The target is a nucleotide-binding protein from the Microgenomates group.

Target sequence: MIRVVLDTNVLISALISKSSAPQKLYRAFTKQRFLLIASPLILEEVEDVINRERLIKYHKLTPKQRRIMEQLAELSYVVLGTVSSEELVVQRDPEDDKFLWCAIEGKADYIISGDHHLLDLKEYEGVKILSPHDFLTILEKNQ

Starting minibinder: MVEFLRELTPEEAAAELRRDGVTDFDPESAQAVLYRRDGEITAYILIRTSEGKRLFVIRGRNFRRR

Predicted starting complex, target first:
Amino acid sequence: MIRVVLDTNVLISALISKSSAPQKLYRAFTKQRFLLIASPLILEEVEDVINRERLIKYHKLTPKQRRIMEQLAELSYVVLGTVSSEELVVQRDPEDDKFLWCAIEGKADYIISGDHHLLDLKEYEGVKILSPHDFLTILEKNQ
Amino acid sequence: MVEFLRELTPEEAAAELRRDGVTDFDPESAQAVLYRRDGEITAYILIRTSEGKRLFVIRGRNFRRR
Repeated sequence: MIRVVLDTNVLISALISKSSAPQKLYRAFTKQRFLLIASPLILEEVEDVINRERLIKYHKLTPKQRRIMEQLAELSYVVLGTVSSEELVVQRDPEDDKFLWCAIEGKADYIISGDHHLLDLKEYEGVKILSPHDFLTILEKNQ
Repeated sequence: MVEFLRELTPEEAAAELRRDGVTDFDPESAQAVLYRRDGEITAYILIRTSEGKRLFVIRGRNFRRR
């Protein structure tokens, strides 16, 4: 089974967007056509984004948002985030290093991102970095 | 700004949740870590409840070394 890390923007788009490509990715996730690798830091970021954390002093998930987070946690393979480095890899956006660490710990085949900081690496320690479009092409070929 | 400190045992994770009044969980399912985040020790506890897996984030706790 293909093991994949999604960056937060790709993951959020898959969970809530009505556009065709994100919905294809969401359906592939829920049908387990790939194994989503995640970490506590990634799950926290997704929760913060869906809850509009910037303007809300007391973050409480709605029942729907809670079910989304529960489905994400239930269907993902969650690594504890014990792999890290004191040296920054994505120097222009150091918060993106968590996707690299998660991918290494979870032995991911791919990291899927629309972020040029990650995409320009092309590969990190054997993990290939792809756009959402290129990943969907791979999934469609393997049907 | 985020530093891994150590893994929490299922017993430690359960104790932290009970201190917050959370009792609906399966202790044996716990996956839990301590990080130092922006100078603050934070526990991340992923655990199965009767309503499914949940992530609990507990900031500012005093965790003793083991």

All structures described here, and all gains, losses and neutral effects, are computed estimates rather than measurements.

The first candidate makes the swap Leu55Val in the binder's fourth strand, and the predicted effect is strongly negative. In the starting design, which serves as the reference, Leu55 rests against the target's helical residues Pro40, Leu43 and Glu44. With valine there, no reliable binding arrangement emerges. The shorter side chain may leave this patch poorly covered, at least with its present neighbours.

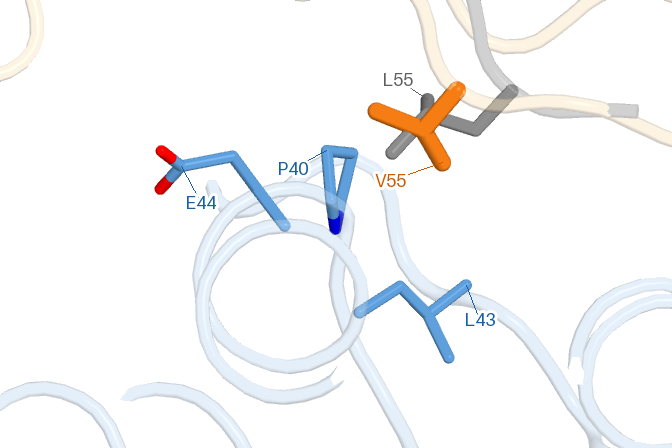
Leu55Val beside target Pro40, Leu43 and Glu44, with the old side chain in gray, the new one in orange and target residues in blue. These views use one predicted model apiece and draw its polar contacts as dashes; some don't hold up in repeat predictions, and the text doesn't count them.

The second candidate combines Glu3Arg, Tyr44Phe and Leu55Val and is predicted to bind better, so it becomes the reference. In the binder's third strand, Tyr44 lay against target Pro40, Leu41 and Glu44 and hydrogen-bonded to that glutamate. Phe44, lacking the hydroxyl, settles on the nonpolar Pro40, Leu43 and Val78 as the binder shifts. Binder Tyr35 gives up its hydrogen bonds to the backbone of target Leu80 and Gly81 and bonds to Glu44 instead, while both it and binder Val33 reach Pro40.

Val55 only grazes target Leu43 and Ala73, and Arg3 brushes Glu86, where Glu3 had no lasting partner. No single swap can take the credit, but the cost of Val55 evidently depends on context, perhaps because Phe44 now covers Leu43.

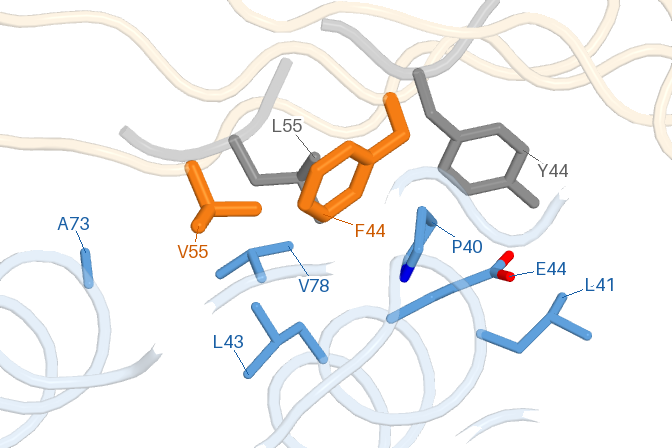
Tyr44Phe and Leu55Val with target Pro40, Leu41, Leu43, Glu44, Ala73 and Val78.

Val33Leu, in the binder's second strand, brings a large predicted loss. Leucine touches the same target residues as valine, Pro40 and Leu80, but binder Gln31 loses its hydrogen bond to the backbone of target Val78, and binder Tyr35 leaves Pro40. A new salt bridge from binder Arg54 to target Glu70 does not compensate. The longer side chain probably disturbs a close fit.

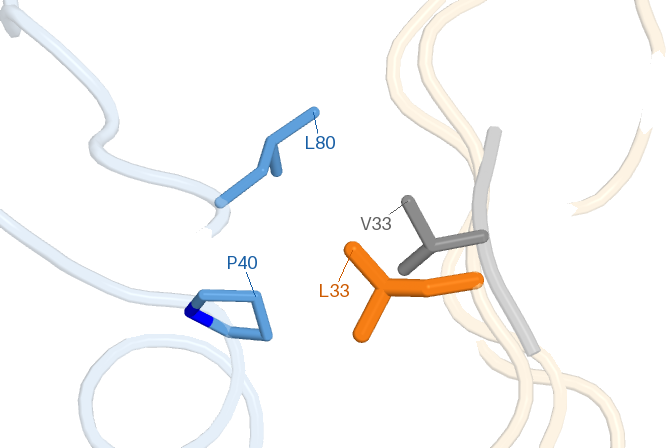
Val33Leu with target Pro40 and Leu80.

With Phe4Tyr, Gln31Phe and Phe44Tyr together, the candidate is predicted to bind much worse. In the reference, binder Phe4 lies on target Gly81 and Thr82 in a loop, Gln31 bonds to the backbone of Val78 and touches Leu80, and Phe44 covers its nonpolar patch. The candidate has no dependable placement, so its contacts cannot be read. Added hydroxyls may be costly to bury, or the ring at position 31 may be too bulky.

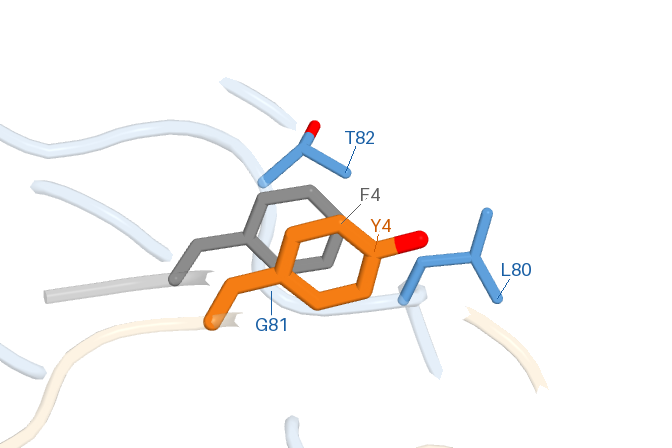
Phe4Tyr with target Leu80, Gly81 and Thr82.

For Phe44Ile alone, the predicted effect is sharply negative. Isoleucine keeps target Pro40 but trades Leu43 and Val78 for Leu41 and Glu44. The binder moves, and its Tyr35 loses both Pro40 and the hydrogen bond to Glu44. Since isoleucine is also hydrophobic, the reach and flat shape of the ring seem to matter here.

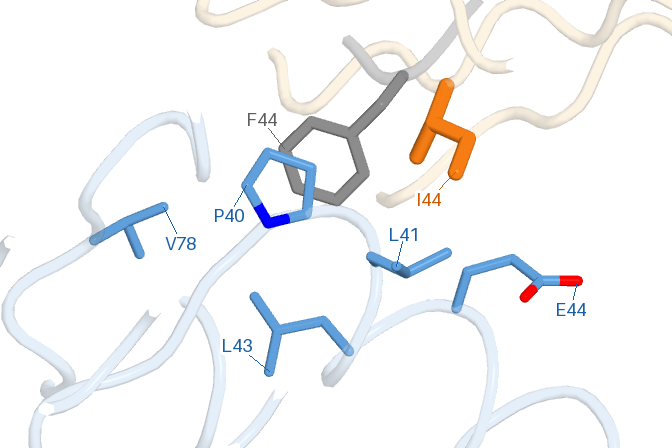
Phe44Ile with target Pro40, Leu41, Leu43, Glu44 and Val78.

Phe44Ala gives a large predicted loss as well, with no credible docked structure. A methyl group cannot span target Pro40, Leu43 and Val78 as the ring does, and it presumably leaves a hollow in the interface.

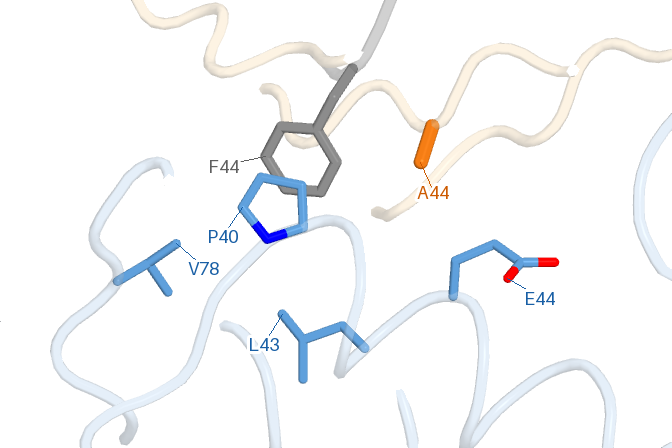
Phe44Ala with target Pro40, Leu43, Glu44 and Val78.

Glu7Gln, in the binder's first strand, yields a predicted gain and is carried into the reference. Both side chains lie against target Leu80, so the contacts do not explain the difference. One possibility is that a neutral amide is easier than a charged carboxylate to shield from water beside a leucine.

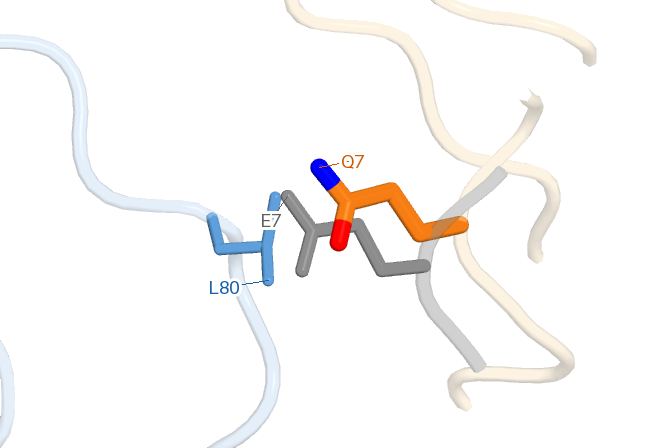
Glu7Gln with target Leu80.

The next candidate carries Val22Leu, Arg48Ile and Lys53Arg and is predicted to bind worse. Binder position 22 sits in a loop and has no lasting target contact in either form. Arg53 repeats what Lys53 does, lying against target Ala73 and Glu74 with a backbone hydrogen bond to the glutamate. Ile48, however, forfeits the salt bridge from Arg48 to Glu74 and finds no other partner. That is the likeliest cause, although the swap is not tested alone.

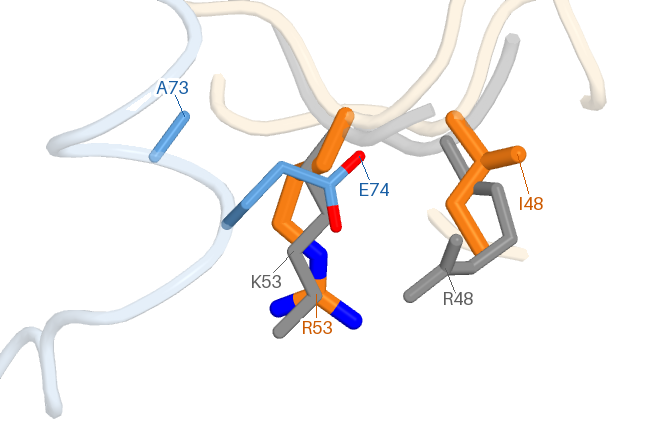
Lys53Arg and Arg48Ile with target Ala73 and Glu74.

Combining Phe4Ala, Thr42Val and Arg59Lys has a strongly negative predicted effect. Binder Ala4 makes a backbone-to-backbone hydrogen bond with target Gly81, but the ring's contact with Thr82 is gone. Val42 loses the faint touch of Thr42 on target Glu44. Binder Arg59 lies along Glu44 and pairs with both it and Asp48, whereas lysine retains just the salt bridge to Glu44. Arginine's broad charged group may suit these neighbouring acids better, though the missing ring could matter as much.

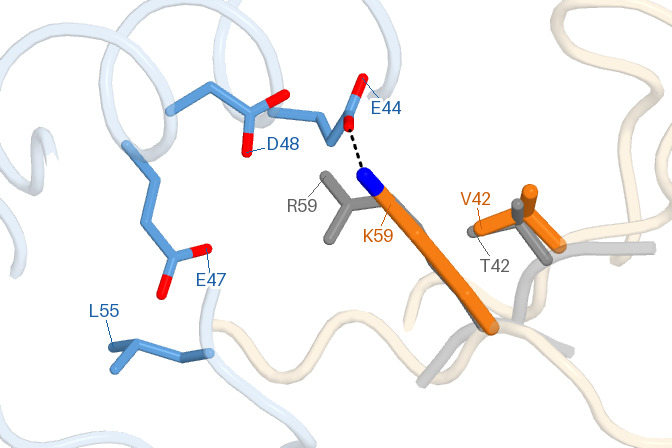
Arg59Lys and Thr42Val with target Glu44, Glu47, Asp48 and Leu55.

Arg37Gln, Lys53Tyr and Arg54Ser together produce a large predicted loss, and the binder finds no convincing position. In the reference, its Arg37 forms a salt bridge with target Glu44, Lys53 rests on Ala73 and Glu74, and Arg54 skims Glu70 and Ala73. Every swap removes a positive charge facing an acidic surface, so their combined effect on attraction is a plausible explanation.

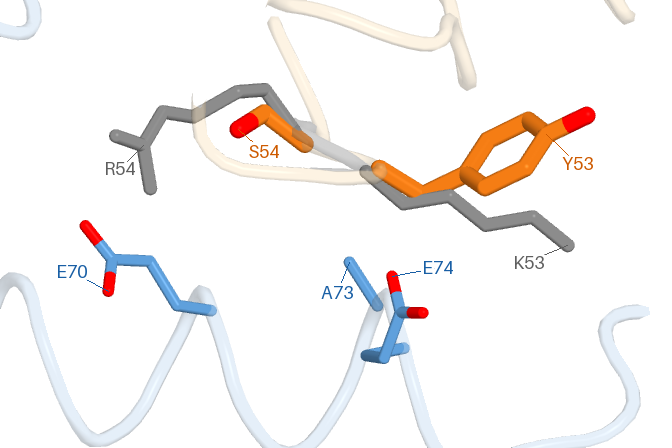
Lys53Tyr and Arg54Ser, with the candidate laid onto the reference's pose, near target Glu70, Ala73 and Glu74.

A candidate with Gln7Thr, Phe44Met and Arg59Glu is predicted to bind far worse. The shorter Thr7 hardly reaches target Leu80 and Thr82. Flexible Met44 touches Pro40 and Leu41 but abandons Leu43 and Val78. Glu59 replaces the salt bridges to target Glu44 and Asp48 with a negative charge close to Glu44, which should repel it. Binder Val33 and Tyr35 also come away from Pro40. Any of these changes could contribute.

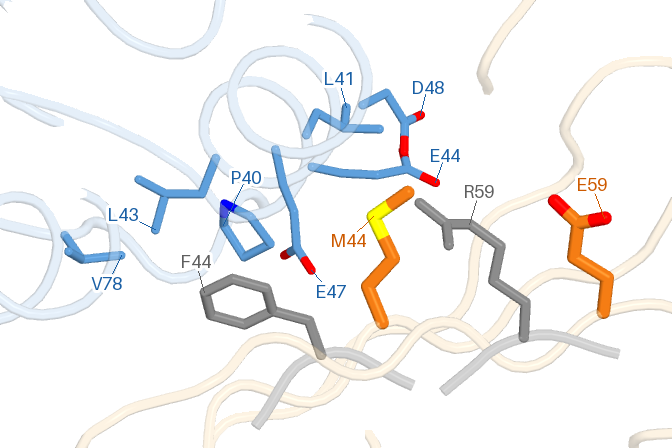
Phe44Met and Arg59Glu with target Pro40, Leu41, Leu43, Glu44, Glu47, Asp48 and Val78.

For Arg54Ser, Val57Leu and Arg65Ile, the predicted effect is again strongly negative, leaving no trustworthy complex to inspect. In the reference, binder Val57 fits against target Glu44 and Glu47, Arg54 makes only glancing contact, and Arg65 in the tail has no lasting partner. Leucine might crowd the target helix, or the lost positive charge might weaken attraction, but the contacts cannot settle this.

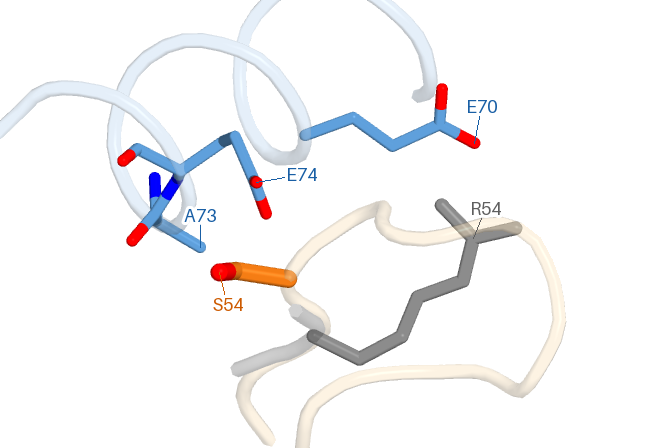
Arg54Ser, with the candidate laid onto the reference's pose, near target Glu70, Ala73 and Glu74.

The combination of Gln31Leu, Arg37Lys and Lys53Phe brings a predicted gain and becomes the reference. Binder Leu31 gives up glutamine's hydrogen bond and lies against target Val78 and Leu80, a natural match for an aliphatic side chain. Phe53 moves from lysine's site on Ala73 and Glu74 to cover Met69, Glu70 and Ala73, with its backbone now bonding to Glu70. Lys37 drops the salt bridge to Glu44.

Elsewhere, binder Val2 reaches target Trp101, and binder Arg48 and Arg54 gain salt bridges to Glu70 and Glu47, respectively. Phe44 loses Val78, and Tyr35 is no longer pressed against Pro40 and Glu44. The new nonpolar contacts and ion pairs appear to outweigh these losses, but the gain belongs to the swaps as a group.

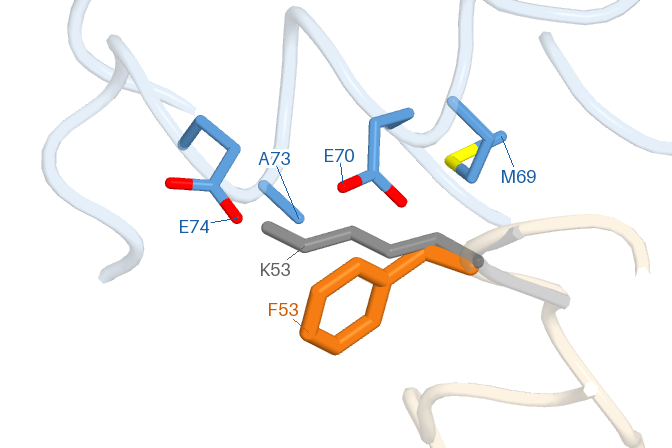
Lys53Phe, with the old binder laid onto the new pose, beside target Met69, Glu70, Ala73 and Glu74.

Val33Phe, Lys37His and Phe53His lead to a large predicted loss, with no reliable binding mode. A ring at binder position 33 may not fit against target Pro40 and Leu80, consistent with the earlier leucine result. Histidine is also smaller and more polar than Phe53 and may cover Met69 and Ala73 less well. Lys37 has no lasting target contact to lose.

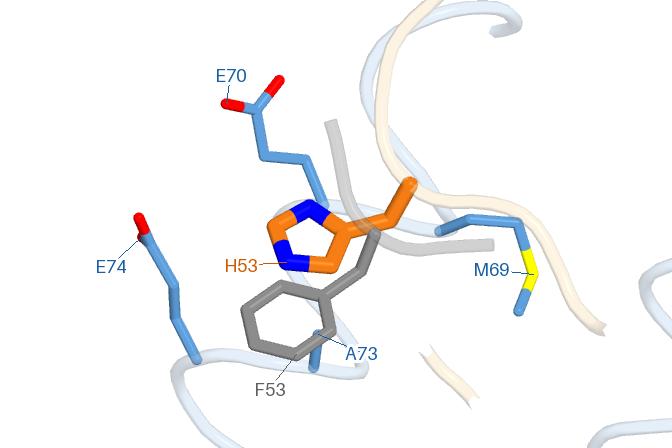
Phe53His with target Met69, Glu70, Ala73 and Glu74.

With Val33Ala, Arg48Phe and Glu51Asp, the binder is predicted to bind much worse. Ala33 loses target Pro40 and scarcely meets Leu80. Phe48 touches Ala73 but sacrifices the salt bridges to Glu70 and Glu74. In a binder loop, Asp51 turns a faint contact with target Arg66 into a salt bridge, yet sits close to the like-charged Glu70. The binder shifts, separating its Tyr35 from target Glu44 and its Phe44 from Leu43. Thinner packing and poorer charge matching probably both contribute.

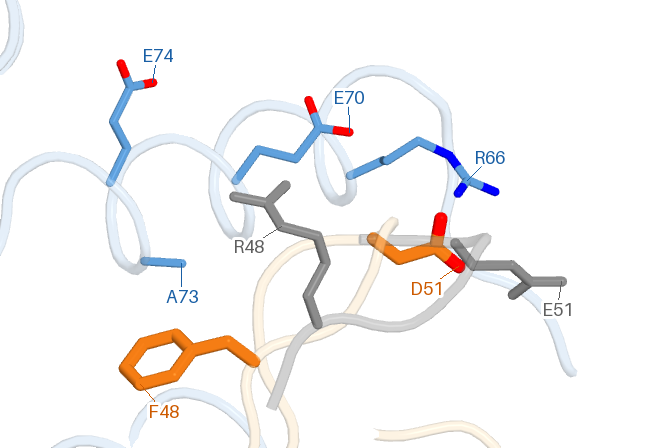
Glu51Asp and Arg48Phe with target Arg66, Glu70, Ala73 and Glu74.

The predicted effect of Phe44Ala, Arg54Ser and Val57Ile is strongly negative, and no dependable complex results. Alanine removes the ring from target Pro40 and Leu43. Serine cannot keep the salt bridge to Glu47, although it removes a charge lying near the target's own Arg54, and isoleucine adds bulk against Glu44. Phe44Ala was very damaging alone in an earlier reference, so this says little about the other swaps.

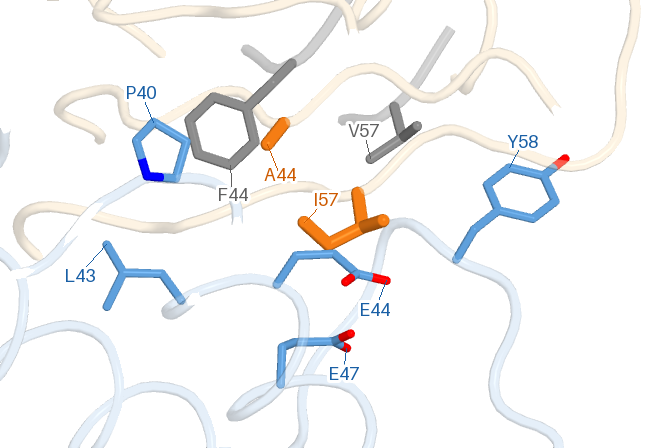
Phe44Ala and Val57Ile with target Pro40, Leu43, Glu44, Glu47 and Tyr58.

The best design overall carries Glu3Arg, Glu7Gln, Gln31Leu, Arg37Lys, Tyr44Phe, Lys53Phe and Leu55Val. It is predicted to bind far better than the starting design, and its interface is modelled with confidence.

Final minibinder: MVRFLRQLTPEEAAAELRRDGVTDFDPESALAVLYRKDGEITAFILIRTSEGFRVFVIRGRNFRRR

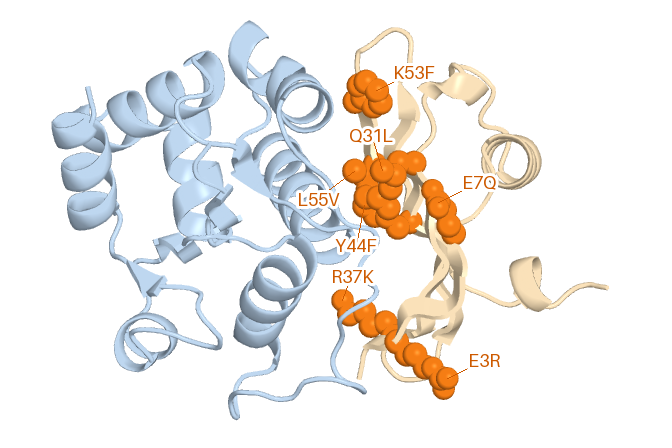
The whole final complex, with the target in pale blue, the binder in pale orange and side chains that differ from the start as orange spheres.

On this target, the predictions favor a binder sheet with closely fitted nonpolar side chains. The firmest evidence is for phenylalanine at binder position 44, over target Pro40 and Leu43, where isoleucine and alanine are poor substitutes. Position 33, against Pro40 and Leu80, does better with valine than leucine, and position 7, beside Leu80, does better with glutamine than glutamate. Leu31 on target Val78 and Leu80 and Phe53 on Met69 and Ala73 are supported only as part of a combination. Binder Val2 on target Leu41 and Trp101, Phe4 on Gly81 and Thr82, and Leu46 on Met69 and Ala73 extend the packing, while Tyr35 rests on Leu41 and hydrogen-bonds to Glu44.

Around that core, the predictions favor positive charge facing the target's acids: binder Arg48 with Glu70 and Glu74, Arg54 with Glu47, Arg59 with Glu44, and Arg3 with Glu86, although none is tested alone. They argue against stripping out several positive charges, placing acids near target Glu44 or Glu70, resizing position 33 or replacing the ring at 44. Valine at binder position 55 is tolerated only after accompanying swaps, so it should be judged together with its neighbours.